Student: The target is a polymerase nucleotidyl transferase domain-containing protein from the Parcubacteria group, possibly just one domain of it.

Target sequence: MSQLSKQDKNALDEFKKKLADSSKYDLPNLILFGSKARGNARKNSDLDLLIIFKKLTPQKRWLVSDLATEIFLEREIDISPHVYSKKEYEDFLKLQTPFTLSIKKEGITV

Starting binder, 68 residues: MRRYSARLRELLRAARRMFKRFGLEPSEEEIDELIEIFEEAERRSPSRHIRSEFLRSVKEYLERKLAQ

Predicted starting complex, target first:
Amino acid sequence: MSQLSKQDKNALDEFKKKLADSSKYDLPNLILFGSKARGNARKNSDLDLLIIFKKLTPQKRWLVSDLATEIFLEREIDISPHVYSKKEYEDFLKLQTPFTLSIKKEGITV
Amino acid sequence: MRRYSARLRELLRAARRMFKRFGLEPSEEEIDELIEIFEEAERRSPSRHIRSEFLRSVKEYLERKLAQ
Repeated sequence: MSQLSKQDKNALDEFKKKLADSSKYDLPNLILFGSKARGNARKNSDLDLLIIFKKLTPQKRWLVSDLATEIFLEREIDISPHVYSKKEYEDFLKLQTPFTLSIKKEGITV
Repeated sequence: MRRYSARLRELLRAARRMFKRFGLEPSEEEIDELIEIFEEAERRSPSRHIRSEFLRSVKEYLERKLAQ
């Protein structure tokens, strides 16, 4: 179903661990989407990741961006983060765009 | 008048972190070049791939800078 290489899985595991360590009071939900979730990724496709916090702050946005950049520098894996609060995510899904429908159909909690 | 979009601000922050990994800070001229890199990535890529195109281009930029 998902098309994750061993390198992708290792990058995701490190990303999740560092994110959890840095945001222990609001552990985010992570949802893989896009071509790697569908199983039709081209070589070097991004890891498209929804990151959903109960409450969102600028510090959490910076944390996510910094960690994604660190993973890229260390492992050359491209994590493409899409950060929402829980409220924003629920409202976003109601728009029923082709993008949100693909998330509902193909998104994988990781 | 430096009015950067939220996306450009975030990507310049990422680029500064990449420079800092090698003990560097981008000069004002290098910031202008990073903005050109961003604009090229915007032209070449669908919206959700712009970040990865930008980071790869910045990596190549840094490699050339350090290899001289």

Where does the binder sit?

Tutor: Its first and third helices meet the target helix bearing Ser65, Asp66, Thr69, Phe72 and Leu73. The site continues through Glu76 and Asp78 to strands holding Asp46 and Ser80. Every structure and binding effect here is computed, not measured.

Student: Binder Glu10 hydrogen-bonds to target Ser65, and Ala14 rests on Thr69. True or false: E10Q+A14L would cost the binder some binding.

Tutor: True, the predicted loss is large. No reliable pose emerges, so new contacts are unknown. Leucine may crowd target Thr69, but either mutation could be responsible.

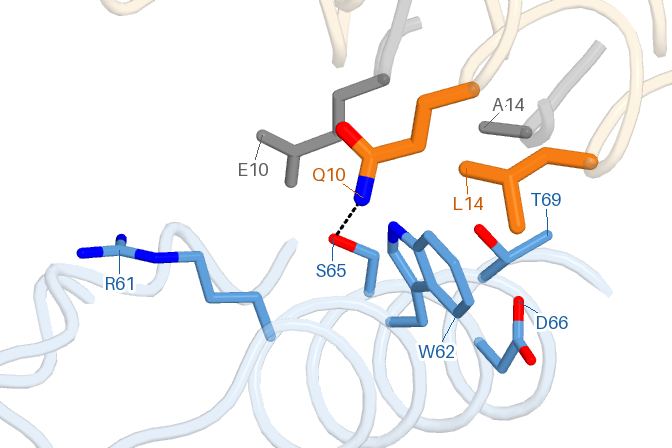
E10Q+A14L near target Ser65 and Thr69, with old side chains gray, new ones orange and target residues blue. Only one of the repeated predictions is pictured each time, with dashes for its possible hydrogen bonds; the description keeps to bonds found in a majority of the models.

Student: Binder Ser52 hydrogen-bonds to target Asp46 and touches Asp78, while Lys59 lies on Phe72 and salt-bridges Glu76. Is binding diminished in the S52L+K59H mutant?

Tutor: Yes, sharply, and the predicted placement is uncertain. Leucine cannot make serine's hydrogen bond, and histidine is shorter than lysine and mostly uncharged; either might matter.

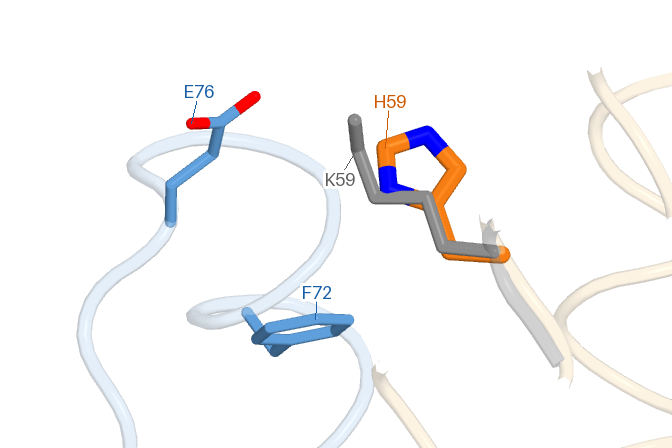
K59H overlaid on the earlier pose, with target Phe72 and Glu76.

Student: Binder Met18 packs against target Phe72 and Leu73, Ala41 has no lasting contact, and His49 grazes Asp46. Is M18L+A41S+H49S favourable?

Tutor: No, it is predicted to be very unfavourable. With three mutations and no dependable pose, the cause stays open.

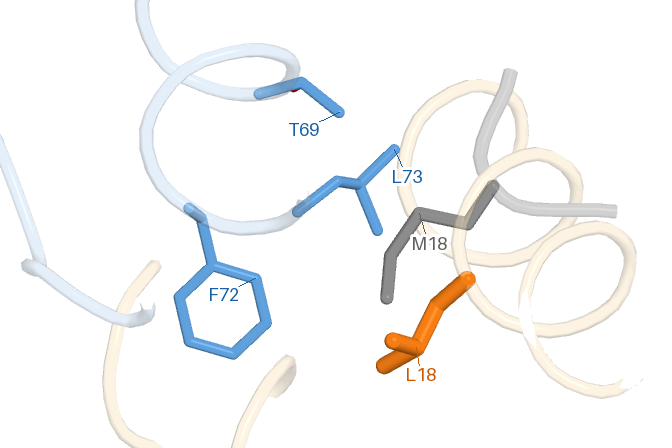
M18L beside target Thr69, Phe72 and Leu73.

Student: Binder Ala14 touches target Thr69. Arg48 salt-bridges target Asp48 and hydrogen-bonds through its backbone to Ser80, but lies near the like-charged Arg38. Arg51 hydrogen-bonds to Thr69 and Ser65's backbone. What's the likely effect of A14S+R48Y+R51Q?

Tutor: Likely a large loss, with no convincing complex predicted. Removing two arginines facing a largely acidic site is a plausible cause.

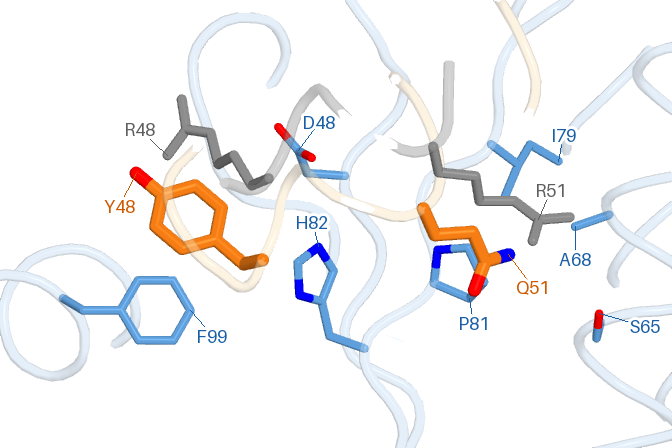
R48Y and R51Q near target Asp48, Ser65 and Ile79.

Student: Binder Arg13 lies against target Trp62 and salt-bridges Asp66; Ser52 bonds to Asp46. Does R13Y+S52A retain, exceed or fall short of the binding of the best design so far?

Tutor: It falls far short in the prediction and finds no settled pose. Both polar links are at stake, and their effects cannot be separated.

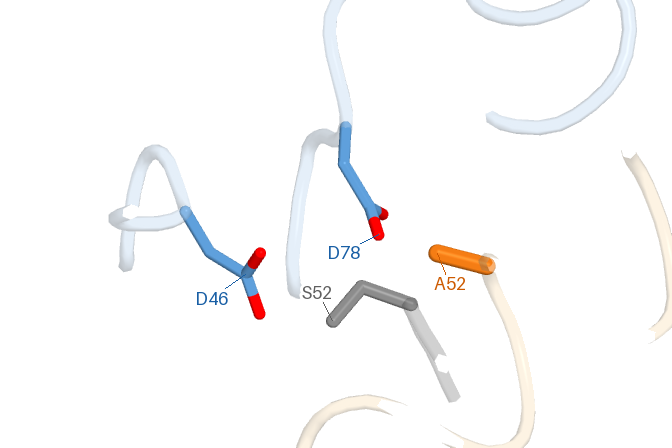
S52A with target Asp46 and Asp78.

Student: Binder Arg56 packs on target Phe72 and salt-bridges Asp78. Is R56L a help, a hindrance or neither?

Tutor: A major predicted hindrance, leaving the pose in doubt. Leucine keeps a greasy surface but loses reach and charge, so the pairing with target Asp78 probably matters in this design.

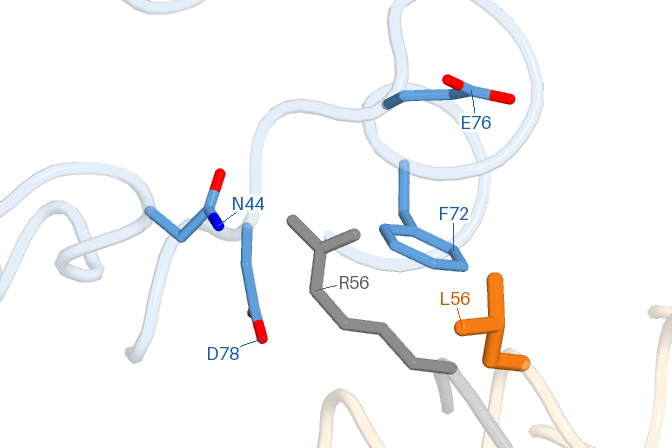
R56L with target Phe72, Glu76 and Asp78.

Student: Binder Arg56 and Lys59 flank target Phe72 and pair with Asp78 and Glu76, respectively. True or false: R56E+K59I would cost binding.

Tutor: True, a heavy loss is predicted, without a trustworthy pose. Neither replacement can keep its salt bridge, and glutamate may repel those target acids.

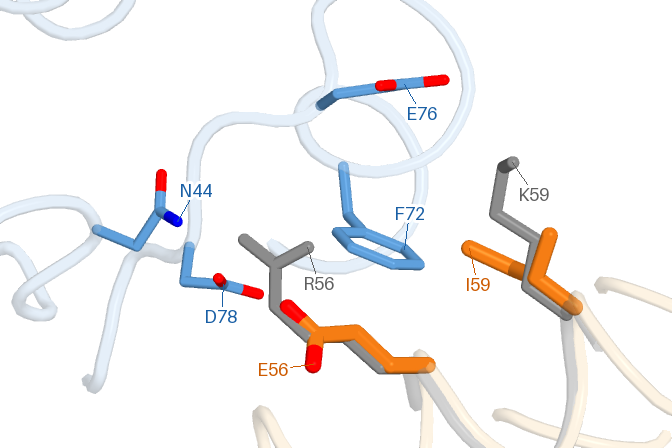
R56E+K59I overlaid on the earlier pose, with target Phe72, Glu76 and Asp78.

Student: Binder Arg48 sits near target Arg38, Asp48 and Ser80. Is binding diminished in the R48D mutant?

Tutor: Yes, predicted binding is diminished, though less severely, and the placement is unreliable. In this setting, the reversal presumably turns attraction to target Asp48 into repulsion.

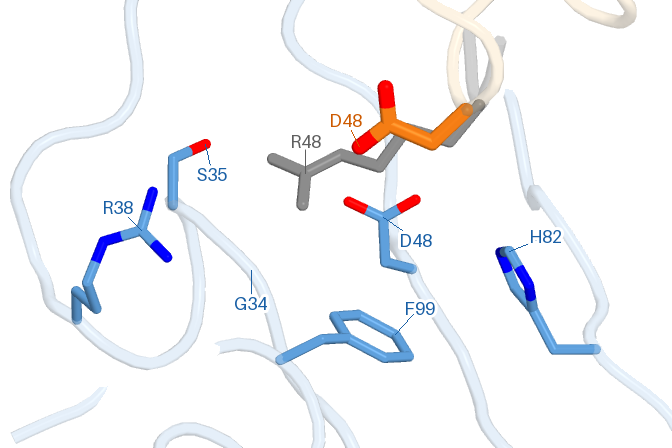
R48D near target Arg38 and Asp48.

Student: Binder Arg21 lies against target Leu73, and Leu55 against Phe72. Is R21S+L55I favourable?

Tutor: No, strongly unfavourable by prediction, with no clear docking. Short serine and differently branched isoleucine could each cover this hydrophobic patch less well.

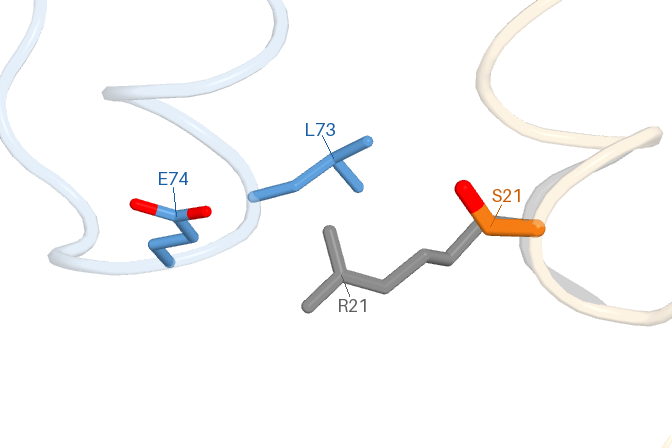
R21S overlaid on the earlier pose, with target Leu73 and Glu74.

Student: Binder Glu10 bonds to target Ser65, while Arg17 packs on Asp66 and Thr69 and salt-bridges Asp66. What's the likely effect of E10H+R17Y?

Tutor: Likely no real change in predicted binding, so the starting design stays. Binder Tyr17 gives up the salt bridge but extends its packing to target Glu70 and hydrogen-bonds to it, and Arg21 pairs with Glu70 too. However, His10 makes no stable contact, and Arg48 and Arg51 lose polar links. Gains and losses seem to cancel.

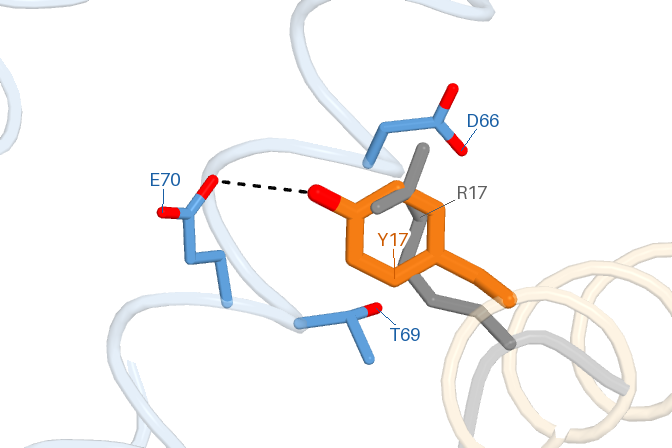
R17Y with target Asp66, Thr69 and Glu70.

Student: Take R17Y alone, again replacing the arginine on target Asp66 and Thr69. Does it retain, exceed or fall short of the best design so far?

Tutor: It exceeds it in predicted binding and is carried forward. Binder Tyr17 spans target Asp66, Thr69 and Glu70, and Met18 reaches Thr69, although Arg48 loses its salt bridge. A broad ring apparently suits this helix face, and the comparison suggests E10H offset the benefit.

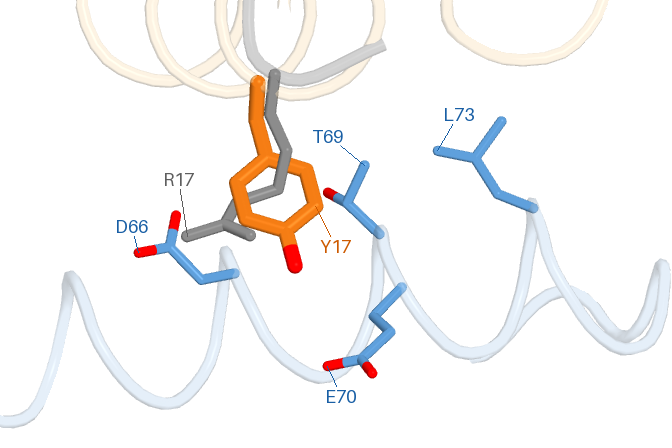
R17Y with target Asp66, Thr69, Glu70 and Leu73.

Student: Binder Met18 now touches target Thr69, Phe72 and Leu73; Ser52 still meets Asp46 and Asp78. Is M18A+S52G a help, a hindrance or neither?

Tutor: A predicted help, and both mutations stay. Binder Ala18 touches only target Leu73, Gly52 skims Phe72 and Asp78, and Lys59 gains a hydrogen bond to Leu73's backbone. Smaller residues may let the helices settle closer, though neither mutation can take sole credit.

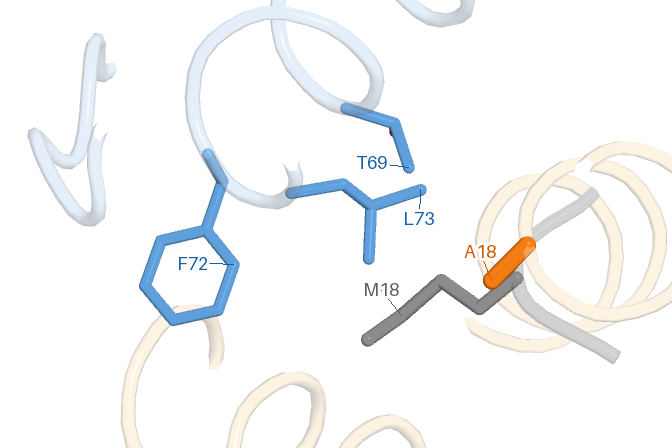
M18A with target Thr69, Phe72 and Leu73.

Student: Binder Arg13 meets target Trp62 and Asp66, Ala14 just brushes Thr69, and Arg51 hydrogen-bonds to Thr69. True or false: R13N+A14L+R51E would cost binding.

Tutor: True, much is lost in the prediction, including any firm pose. Glutamate near target Asp78 is one suspect, alongside leucine's bulk and the removal of binder Arg13's salt bridge.

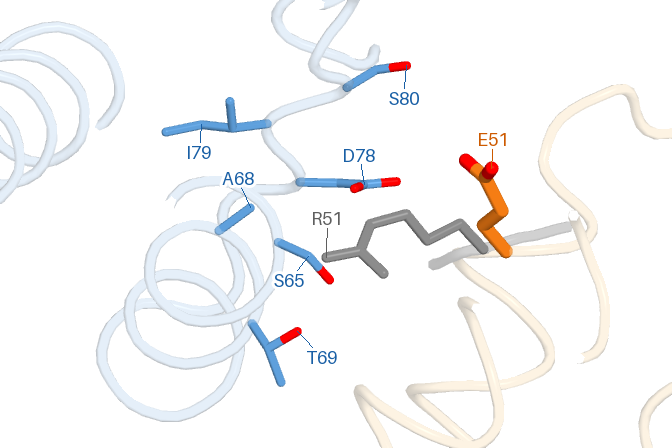
R51E overlaid on the earlier pose, with target Ser65, Thr69 and Asp78.

Student: Binder Arg51 bonds to target Thr69, while Arg56 now only grazes Phe72. Is binding diminished in the R51A+R56L mutant?

Tutor: Yes, greatly, and the modelled placement is doubtful. Losing the hydrogen bond may contribute, as may stripping positive charge from beside the target's acids.

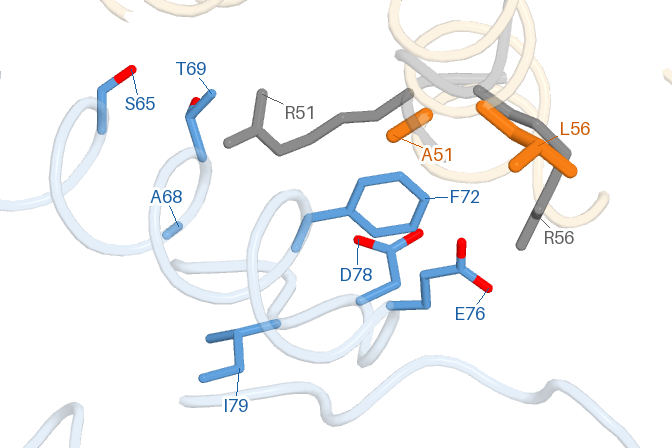
R51A+R56L with target Thr69, Phe72 and Asp78.

Student: Binder Ala14 brushes target Thr69. Lys59 packs on Leu73, bonds to its backbone and salt-bridges Glu76. Is A14I+K59A favourable?

Tutor: No, markedly unfavourable in the prediction. Binder Ile14 packs on target Thr69, but Ala59 holds nothing and Ala18 leaves Leu73. The added packing probably cannot replace lysine's anchoring.

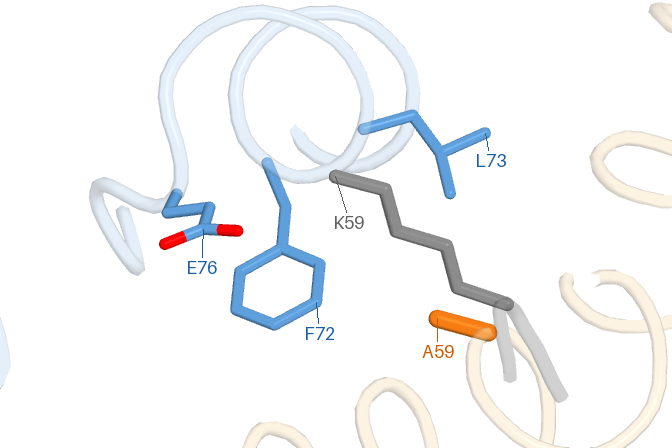
K59A with target Phe72, Leu73 and Glu76.

Student: Starting from those same Ala14 and Lys59 contacts, what's the likely effect of A14L+K59R?

Tutor: Likely a large loss in computed binding. Binder Arg59 keeps the salt bridge to target Glu76 but lacks the backbone hydrogen bond. Leu14 sits on Ser65, and Arg21 leaves Leu73. Every mutant with Leu14 has fared badly, so it may shift the helix, though it never appears alone.

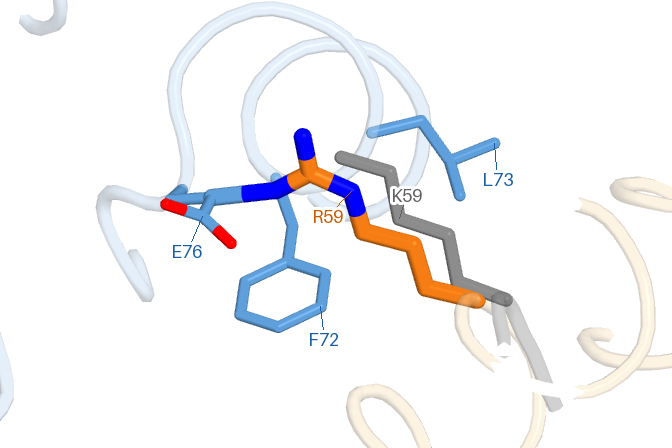
K59R with target Phe72, Leu73 and Glu76.

Student: Binder Arg13 still meets target Trp62 and Asp66, Ala14 brushes Thr69, and Ser57 has no steady partner. Does R13Y+A14Q+S57T retain, exceed or fall short of the best design so far?

Tutor: It exceeds it, by prediction, and all three are kept. Binder Tyr13 packs on target Trp62, Ser65 and Asp66 and hydrogen-bonds to Asp66. Gln14 hydrogen-bonds to Thr69, while Arg51 switches from Thr69 to a salt bridge with Asp78. Thr57 stays out of contact. Ring packing and a polar partner for threonine's hydroxyl plausibly share the gain. R13Y fared badly with S52A earlier, so context matters.

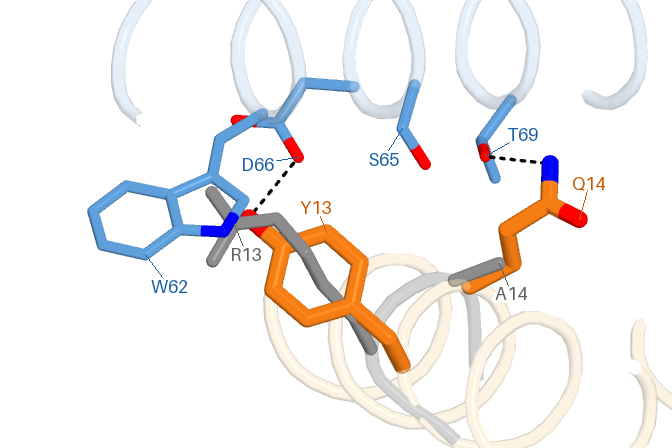
R13Y and A14Q with target Trp62, Ser65, Asp66 and Thr69.

Student: Binder Arg48 now lacks a steady contact, and His49 lightly touches target Asn44, Ser45 and Asp46. Is R48D+H49E a help, a hindrance or neither?

Tutor: A help, the predictions say, and both are kept. Both acids salt-bridge target Arg42, and binder Pro46 packs against it. Binder Asp48 also hydrogen-bonds to Ser45, and Glu49 rests on Asn44. These gains seem to outweigh having target Asp46 nearby and Tyr13's lost packing on Asp66. Unlike in the earlier R48D mutant, the arginine has no salt bridge to lose, and a second acid comes along.

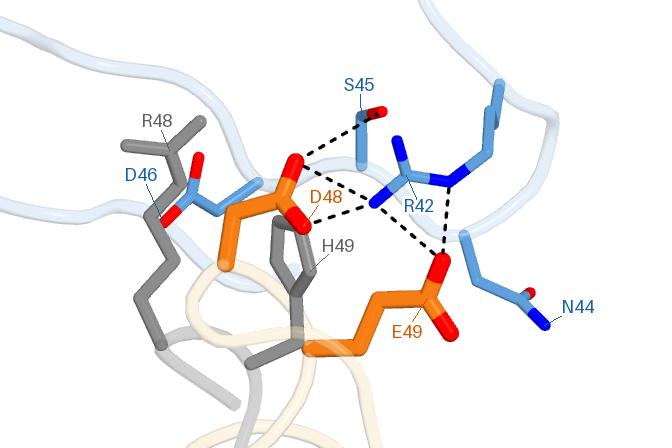
R48D+H49E with target Arg42, Asn44, Ser45 and Asp46.

Student: Which design is best overall?

Tutor: That last mutant, which has a confidently modelled interface and far better predicted binding than the start. It carries R13Y+A14Q+R17Y+M18A+R48D+H49E+S52G+S57T.

Final sequence: MRRYSARLRELLYQARYAFKRFGLEPSEEEIDELIEIFEEAERRSPSDEIRGEFLRTVKEYLERKLAQ

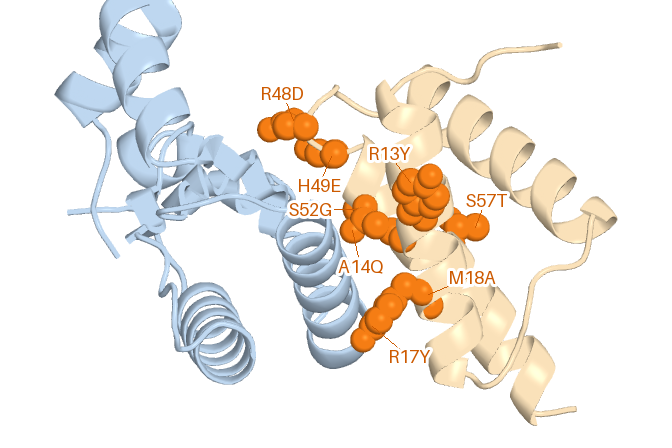
The final complex, with the target pale blue, the binder pale orange and side chains that differ from the start as orange spheres.

Student: What does this target want from a binder?

Tutor: Along the target helix, the predictions favour tyrosine at binder position 17, across Asp66, Thr69 and Glu70, the one gain shown by a single mutation. In combination, they favour Tyr13 with a hydrogen-bonding Gln14, and small residues at 18 and 52.

Binder Leu55 and Arg56 cover target Phe72, while Ala18, Arg21 and Lys59 cover Leu73. Long, positive side chains serve the surrounding acids: Arg21 pairs with target Glu70 and Glu74, Arg51 with Asp78, and Lys59 with Glu76. Acids at binder 48 and 49 suit target Arg42 once the other mutations are in place.

The predictions argue against leucine at 56 and, on evidence from combined mutations, against bulky aliphatic residues at 14 or replacing Arg51 or Lys59.